# Exploring Nanobody Swaps Against a DUF4248 Protein

The target is a DUF4248 domain-containing protein from Parabacteroides. The site combines aromatic and histidine side chains on its helices with nearby loops and an acidic C-terminal tail.

Target sequence: MEQKAFVIRAYGVGELAGLYNPHLSHRGAVMQLRRWINHHGILKEKLAALGYHPGIRCFTPKQVACIVEHLGEP

Starting nanobody (VHH): QVQLVESGGGLVQAGDSLRLSCAASGRTDSIFAVAWFRQAPGKEREFVAAIRWIVGRTYYADSVRGRFTISKDNAKNTVNLRMNSLKSEDTAIYYCAALETPDVDLLRRADEYDYWGQGTQVTVSS

A model of the two together, with the target as the first chain:
């Protein structure tokens, strides 16, 4: 069984959220990704140090790598 | 709350195949991953395989890689473990568990899982 490849790069918040939750609406996927970030404790702090706040529209490549380190690849 | 019910255990001969099922009910939208653990007599629970609930990525212990396949049936909220080429060392009680914390570093850590099934016995005779 093959798993799809994931590339570390900049992503729109909705774009990445949709990869993590492909069966949710755009808004639902964004809300779920935000919930995971907030629930994780360490991830929220690391992302904040990289410039993350809930109002951003795009993740930088560094922020994406940080997310993948804790949540795993989509 | 999440409820997990395992089924499919039994007595088989070495080289046989067996399929375990884990039916999840309740607050299943809170699940990050479901895993199988196993416990042989006198040993600690051992990670077998995990699947990410939403995205479907799979993870395996080295001892079962290539022989076992974990999968999810989204329509039934059921996680399956297909066990091929069974060996006597696979004899154990197999437990299904659900993890809510969204952290892949926790997938192999039994003490971090939030909900557990009651287990199903798998016995592999020579």
């Amino acid at each position: 069984m093959e798993q799809k490849a994931f590339v570390i790069r900049a992503y729109g918040v909705g774009e990445l959220a949709g990869l993590y939750n492909p069966h949710l609406s755009h808004r639902g996927a964004v809300m779920q990704l935000r919930r995971w970030i907030n629930h994780h404790g360490i991830l929220k702090e690391k992302l904040a140090a990289l410039g993350y706040h809930p109002g951003i529209r795009c993740f930088t490549p560094k922020q994406v790598a940080c997310i993948v380190e804790h949540l795993g690849e989509p | 709350q999440v409820q997990l019910v395992e089924s499919g255990g039994g007595l088989v001969q070495a080289g046989d195949s067996l399929r375990l099922s884990c039916a999840a009910s309740g607050r299943t939208d809170s699940i990050f991953a479901v895993a199988w653990f196993r416990q042989a007599p006198g040993k600690e629970r051992e990670f077998v395989a995990a699947i990410r609930w939403i995205v479907g990525r799979t993870y395996y212990a080295d001892s079962v890689r290539g022989r076992f396949t974990i999968s999810k049936d989204n329509a039934k909220n059921t996680v399956n473990l297909r066990m091929n080429s069974l060996k006597s060392e696979d004899t154990a009680i197999y437990y299904c568990a659900a993890l809510e914390t969204p952290d892949v570093d926790l997938l192999r850590r039994a003490d971090e899982y939030d909900y557990w099934g009651q287990g199903t016995q798998v016995t592999v005779s020579s």

Nothing here is measured: every structure and outcome is a computed prediction. Residues are numbered sequentially along each chain, not by an antibody scheme.

The nanobody uses all three of its binding loops. CDR1 supplies Phe32, CDR2 reaches the target's tail with Arg52 and Arg57, and CDR3 lays Pro102, Asp103 and Val104 beside the target's histidines. Each design modifies the best design so far, and only improvements carry forward.

## Design 1: R52K/V104Y

Problem: Assume R52K/V104Y is introduced. Is binding predicted to drop?

Solution: Yes, it is predicted to drop sharply. Binder Arg52 hydrogen-bonds to the backbone of target Leu71 and Glu73, while binder Val104 pairs backbone to backbone with target His70. The variant cannot be placed reliably, and this design alone cannot separate the two swaps.

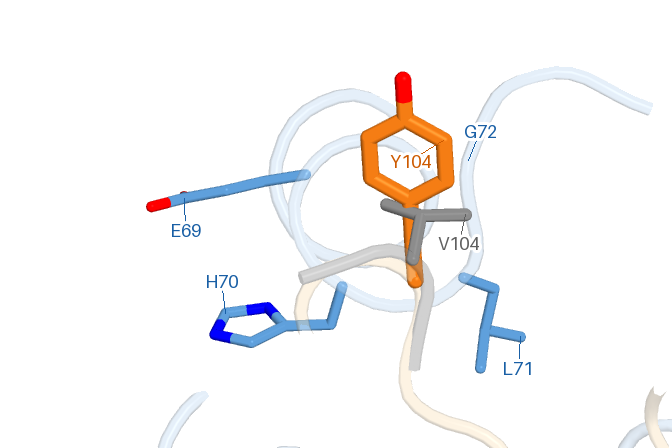
V104Y, with the old side chain gray, the new one orange, and target Glu69, His70, Leu71 and Gly72 blue. In every panel, a dashed line is a polar contact in that particular model; the text goes by what most predictions agree on, which may be fewer bonds.

## Design 2: D103S

Problem: What does D103S do to predicted affinity?

Solution: It raises it, making this the best design so far. Like the aspartate, binder Ser103 hydrogen-bonds to and rests against target His40, so the local contacts don't explain the gain. Elsewhere, binder Ile54 picks up contact with target Trp36.

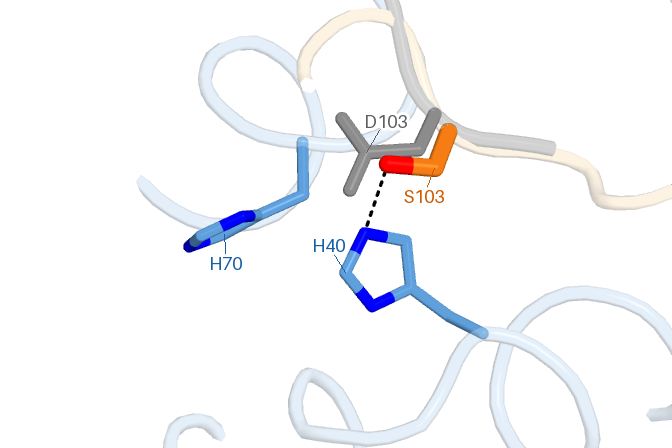
D103S beside target His40 and His70.

## Design 3: S103D/D105N

Problem: Is the target expected to be bound less tightly after S103D/D105N?

Solution: No, the prediction is tighter binding, and this becomes the best design so far. The binder's restored Asp103 hydrogen-bonds to both target His40 and His70. Binder residue 105, now asparagine, trades its bond to target His70 for one to the backbone of target Glu69.

Only D105N now differs from the start. An amide can donate a hydrogen bond to a backbone carbonyl, which a charged aspartate cannot, and it probably sits more comfortably near a glutamate.

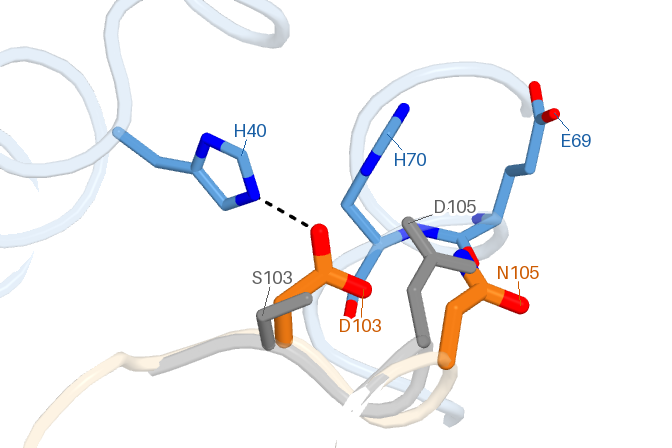
S103D/D105N beside target His40, Glu69 and His70.

## Design 4: D29P/F32I

Problem: Suppose CDR1 receives D29P/F32I. Is binding predicted to fall?

Solution: Yes, predicted binding falls steeply. Binder Phe32 spans target Trp36 and Leu71, whereas Ile32 reaches only the tryptophan. Binder Pro29 just grazes target Gln32, and binder Arg52 loses its bond to target Glu73. The missing ring is a plausible cause, though proline may also strain the loop.

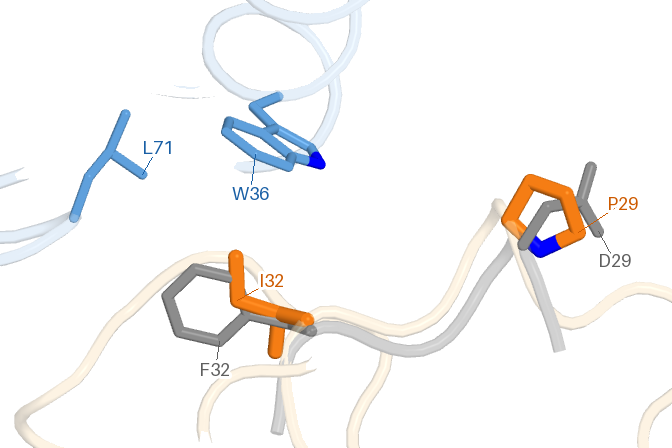
D29P/F32I with target Trp36 and Leu71.

## Design 5: R57V

Problem: How does R57V affect modelled affinity?

Solution: It lowers it. Binder Arg57 forms a salt bridge with target Glu73 and hydrogen-bonds to the backbone there and at target Pro74. Valine only brushes those residues, probably because it lacks the reach and polarity this acidic tail favors.

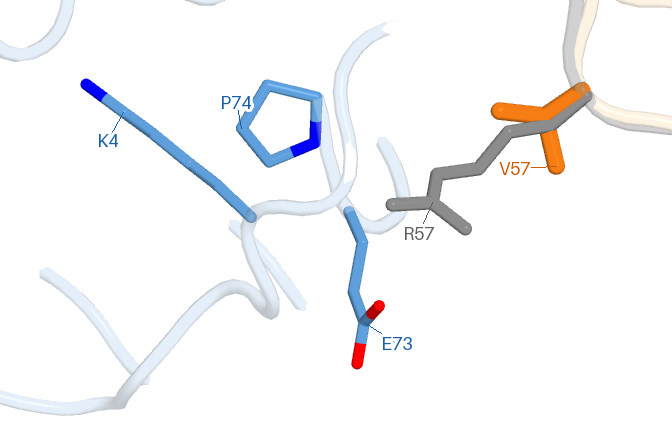
R57V near target Lys4, Glu73 and Pro74.

## Design 6: T101I

Problem: Will the predicted grip loosen after T101I?

Solution: No, it stays about equally tight, and the swap is not kept. Binder Thr101 skims target His39, and Ile101 makes no lasting contact. There seems to be little interaction here to lose.

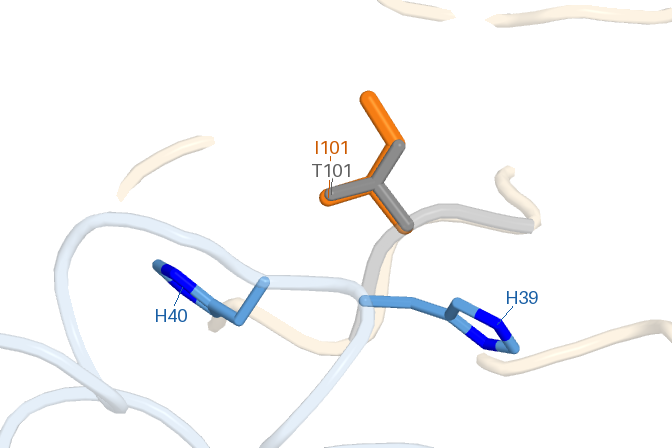
T101I near target His39 and His40.

## Design 7: D103N/N105D

Problem: Assume D103N/N105D is made. Is binding predicted to weaken?

Solution: Yes, it is predicted to weaken greatly. Binder Asn103 keeps target His40 but loses His70, and binder Asp105 gives up the bond to target Glu69. Binder Phe32 and Pro102 also come away from target Leu71. Net charge is unchanged, so the placement of acid and amide appears to matter.

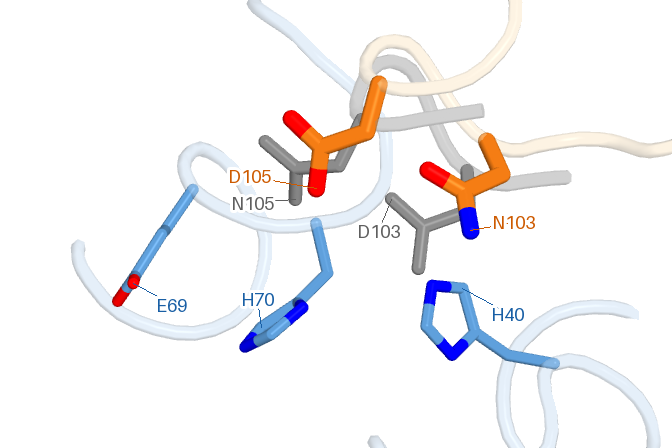
D103N/N105D beside target His40, Glu69 and His70.

## Design 8: D29N

Problem: What does D29N do to computed affinity?

Solution: Nothing meaningful, so the binder keeps Asp29. Neither side chain holds a steady contact with the target, which likely explains the indifference. Binder Arg57 gains a hydrogen bond to target Gln3, without evident benefit.

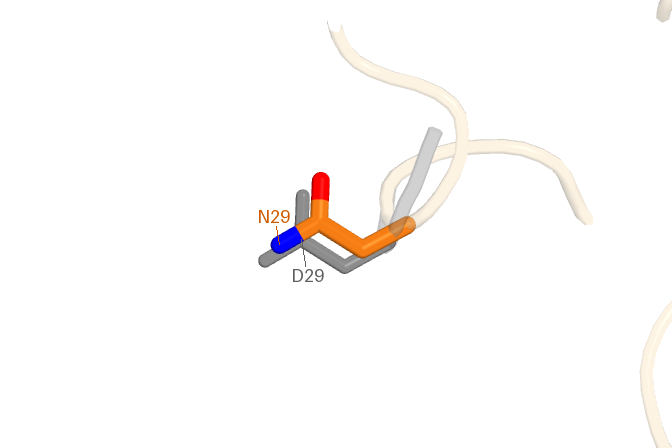
D29N, with no target residue close enough to draw.

## Design 9: D103G/N105Y

Problem: Should we expect looser binding after D103G/N105Y?

Solution: Yes, much looser binding is predicted. Binder Gly103 has no side chain to bond with target His40 and His70. Binder Tyr105 engages target His40 instead of Glu69, while binder Phe32 and Pro102 lose target Leu71. The new histidine contact apparently cannot replace the old network.

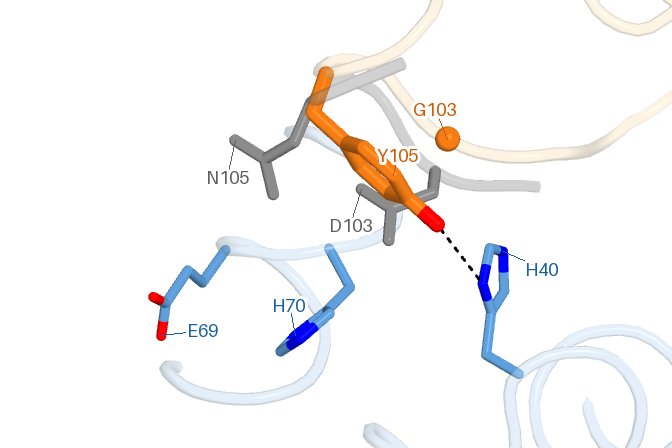
D103G/N105Y beside target His40, Glu69 and His70.

## Design 10: V55I/N105D

Problem: Suppose V55I/N105D is introduced. Does predicted binding drop?

Solution: Yes, it drops a long way. Binder Val55 normally nestles against target Tyr20 and Pro74, and binder Asn105 bonds to target Glu69, but this variant finds no trustworthy binding position. Undoing the helpful D105N probably contributes, while isoleucine's share is unclear.

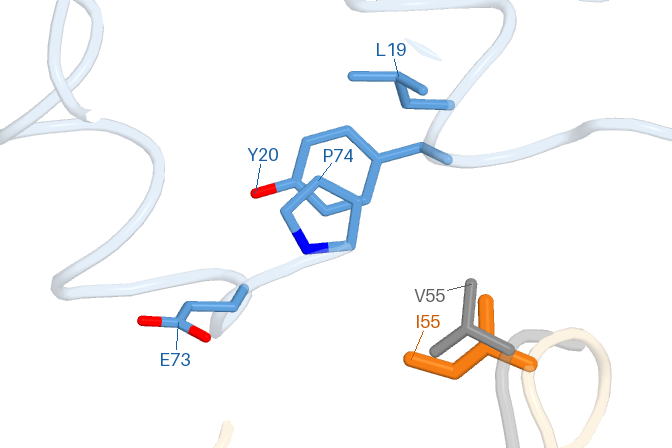
V55I among target Leu19, Tyr20, Glu73 and Pro74.

## Design 11: R52N/V55I

Problem: What happens to predicted affinity with R52N/V55I?

Solution: It falls sharply. Binder Asn52 loses arginine's hydrogen bonds to the backbone of target Leu71 and Glu73, while binder Ile55 keeps valine's contacts with target Tyr20 and Pro74. That points toward asparagine being too short, though neither swap is tested alone.

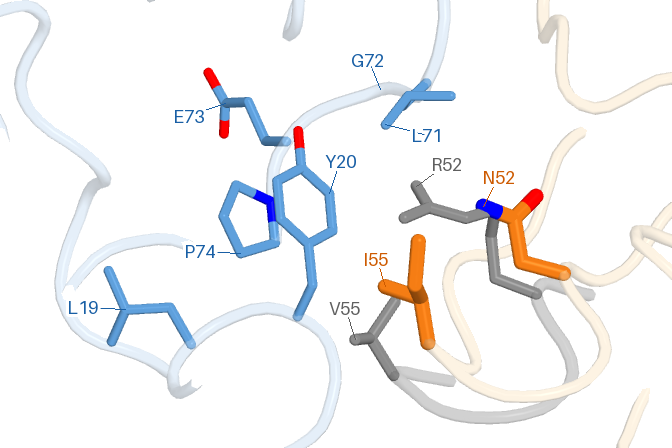
R52N/V55I with target Tyr20, Leu71, Glu73 and Pro74.

## Design 12: F32W/T101S

Problem: Is the target predicted to be held less tightly after F32W/T101S?

Solution: Yes, the modelled hold is weaker. Binder Trp32 still meets target Trp36 and Leu71, and binder Ser101 has no steady partner. However, binder Pro102 loses target His39, and binder Asp103 loses target His70. Either the larger ring or the more flexible serine might be shifting CDR3.

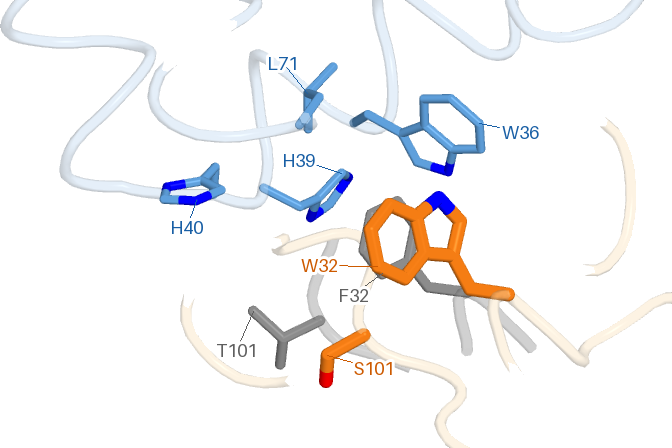
F32W/T101S with target Trp36, His39, His40 and Leu71.

## Design 13: I54V/R57Y

Problem: Assume CDR2 carries I54V/R57Y. Is binding predicted to decline?

Solution: Yes, a large decline is predicted. Binder Ile54 lies against target Asn21 and Trp36, but the smaller valine only grazes target Tyr20 and Asn21. Binder Tyr57 bonds to the backbone of target Pro74 but forms no salt bridge with Glu73. Lost packing and lost charge may both count.

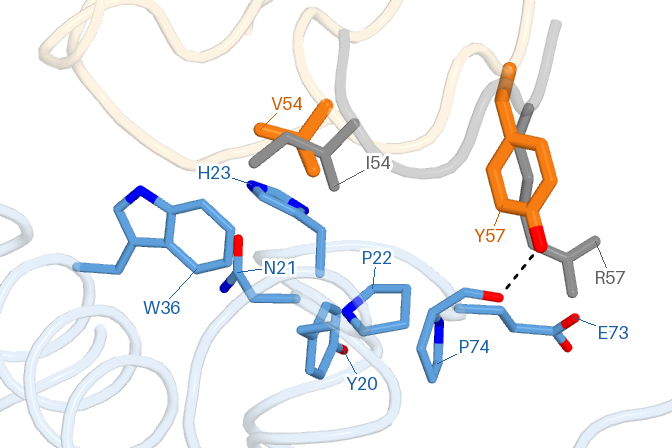
I54V/R57Y with target Tyr20, Asn21, Trp36, Glu73 and Pro74.

## Design 14: D29F/R52N

Problem: What does D29F/R52N do to expected affinity?

Solution: It lowers it greatly. Binder position 29 remains without a steady contact, and binder Asn52 loses arginine's hold on the backbone of target Leu71 and Glu73. Both designs containing R52N fare badly, suggesting that arginine's long reach and multiple hydrogen-bond donors matter.

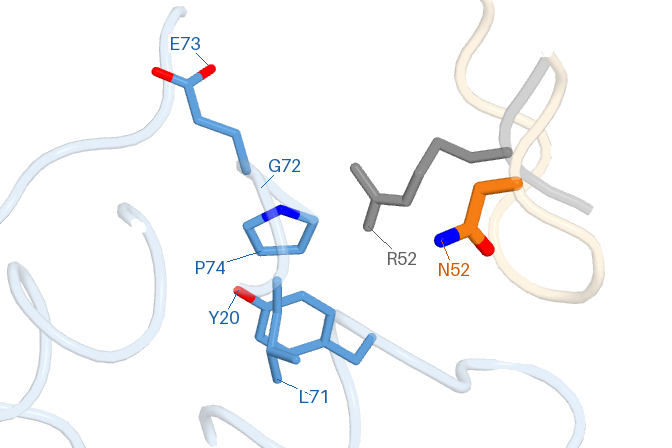
R52N near target Tyr20, Leu71, Gly72 and Glu73.

## Design 15: R57N

Problem: Will modelled binding be less tight after R57N?

Solution: Yes, far less tight. Binder Asn57 keeps a bond to the backbone of target Glu73, but loses the salt bridge and the bond to target Pro74. Binder Arg52 also lets go of target Glu73. Polarity alone seems insufficient here, although the contacts don't fully explain why asparagine costs more than valine.

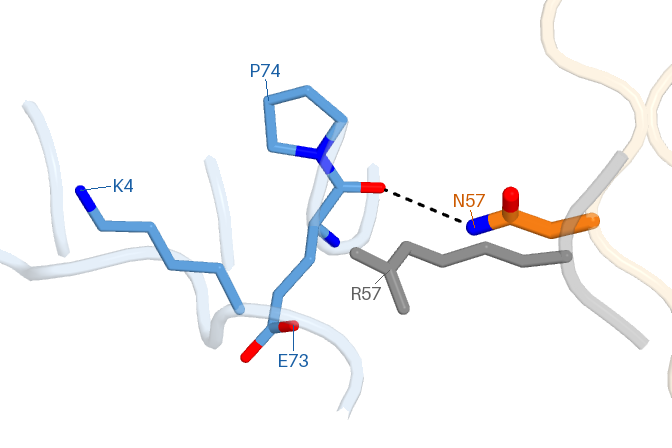
R57N near target Lys4, Glu73 and Pro74.

## Design 16: P102T/V104P

Problem: Suppose CDR3 receives P102T/V104P. Is binding predicted to drop?

Solution: Yes, predicted binding drops heavily, and the nanobody docks differently. Binder Pro102 sits against target Trp36, His39 and Leu71, whereas Thr102 bonds to the backbone of target Glu69. Binder Pro104 touches target Glu73 and loses valine's backbone bond to target His70. Proline's lack of a backbone NH may contribute, as may the lost packing at 102.

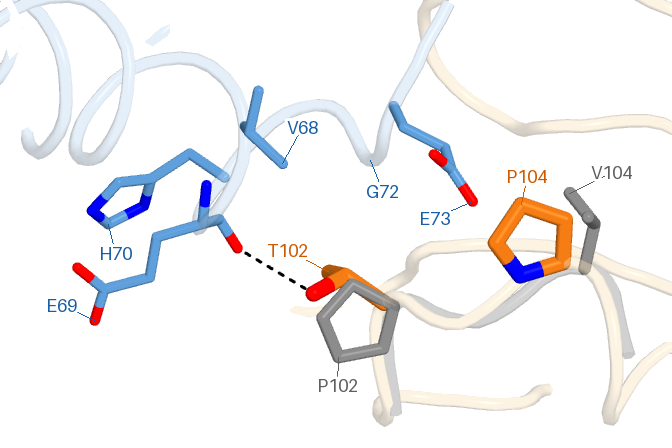
P102T/V104P with target Glu69, His70, Gly72 and Glu73, the old binder overlaid on the new pose.

## Design 17: P102M/D103L

Problem: How does P102M/D103L change computed affinity?

Solution: It lowers it drastically, leaving no dependable pose from which to read contacts. Flexible methionine may fit target Trp36, His39 and Leu71 less well than compact proline. Leucine's side chain also cannot reproduce binder Asp103's hydrogen bonds to target His40 and His70.

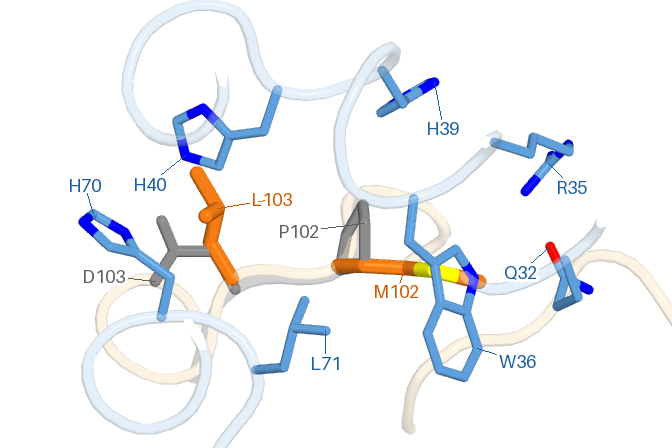
P102M/D103L overlaid on the earlier design's pose, with target Trp36, His39, His40, His70 and Leu71.

## Design 18: R57H/D103T

Problem: Is a looser hold expected after R57H/D103T?

Solution: Yes, a far looser one is predicted, with no convincing placement on the target. The swaps remove both binder Arg57, which pairs with target Glu73, and binder Asp103, which bridges target His40 and His70. Either loss could be responsible.

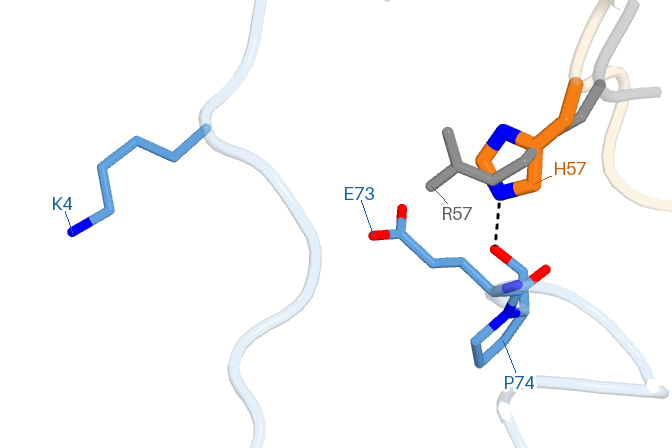
R57H near target Lys4, Glu73 and Pro74.

## Design 19: V104Y

Problem: Assume V104Y is introduced alone. Is binding predicted to drop?

Solution: Yes, it is predicted to plunge. Binder Val104 fits against target Leu71 and Gly72 while its backbone bonds to target His70. With tyrosine, no reliable complex emerges, probably because the ring is too bulky for such a close approach. This swap could account for Design 1, leaving the effect of R52K unknown.

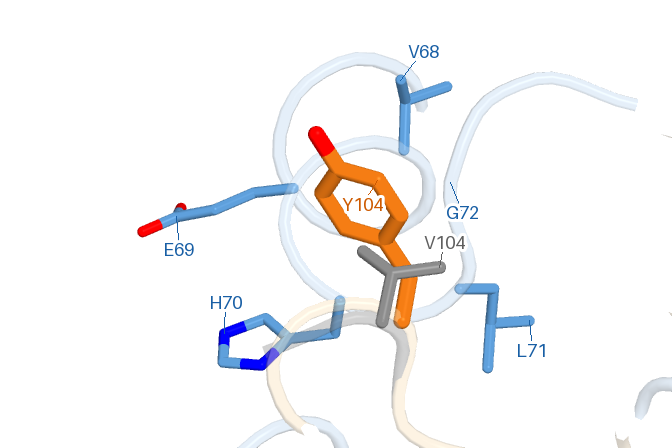
V104Y beside target Val68, Glu69, His70, Leu71 and Gly72.

## The final design

Design 3 is the overall best. Because D103S is reversed, its only net swap is D105N, yet it is predicted to bind far better than the start. Confidence in its modelled interface is moderate.

Final sequence: QVQLVESGGGLVQAGDSLRLSCAASGRTDSIFAVAWFRQAPGKEREFVAAIRWIVGRTYYADSVRGRFTISKDNAKNTVNLRMNSLKSEDTAIYYCAALETPDVNLLRRADEYDYWGQGTQVTVSS

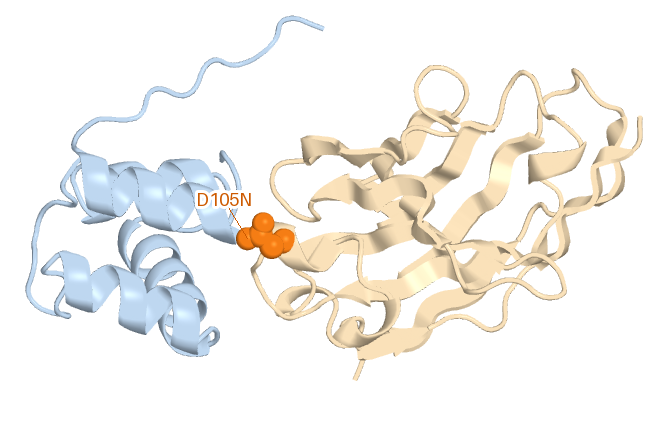
The final complex, with the target pale blue, the binder pale orange and the D105N side chain as orange spheres.

## What this target wants

At the target's tail, the predictions favor long, positively charged hydrogen-bond donors: binder Arg57 for the salt bridge with target Glu73, and binder Arg52 for the nearby backbone. The case for Arg52 rests only on paired swaps.

In CDR3, they favor an acid at 103 to bridge target His40 and His70, and a neutral amide at 105 to meet the backbone of target Glu69. Compact Pro102 and Val104 supply the binder's packing alongside them.

The favored design also keeps binder Phe32 against target Trp36 and Leu71, with binder Ile54 and Val55 adding nonpolar contact nearby. Binder positions 29 and 101 tolerate the single swaps tried but gain nothing from them.

The predictions argue against replacing either arginine, putting a bulky ring at 104, returning an acid to 105, or breaking up the binder's Pro102–Asp103–Val104 stretch.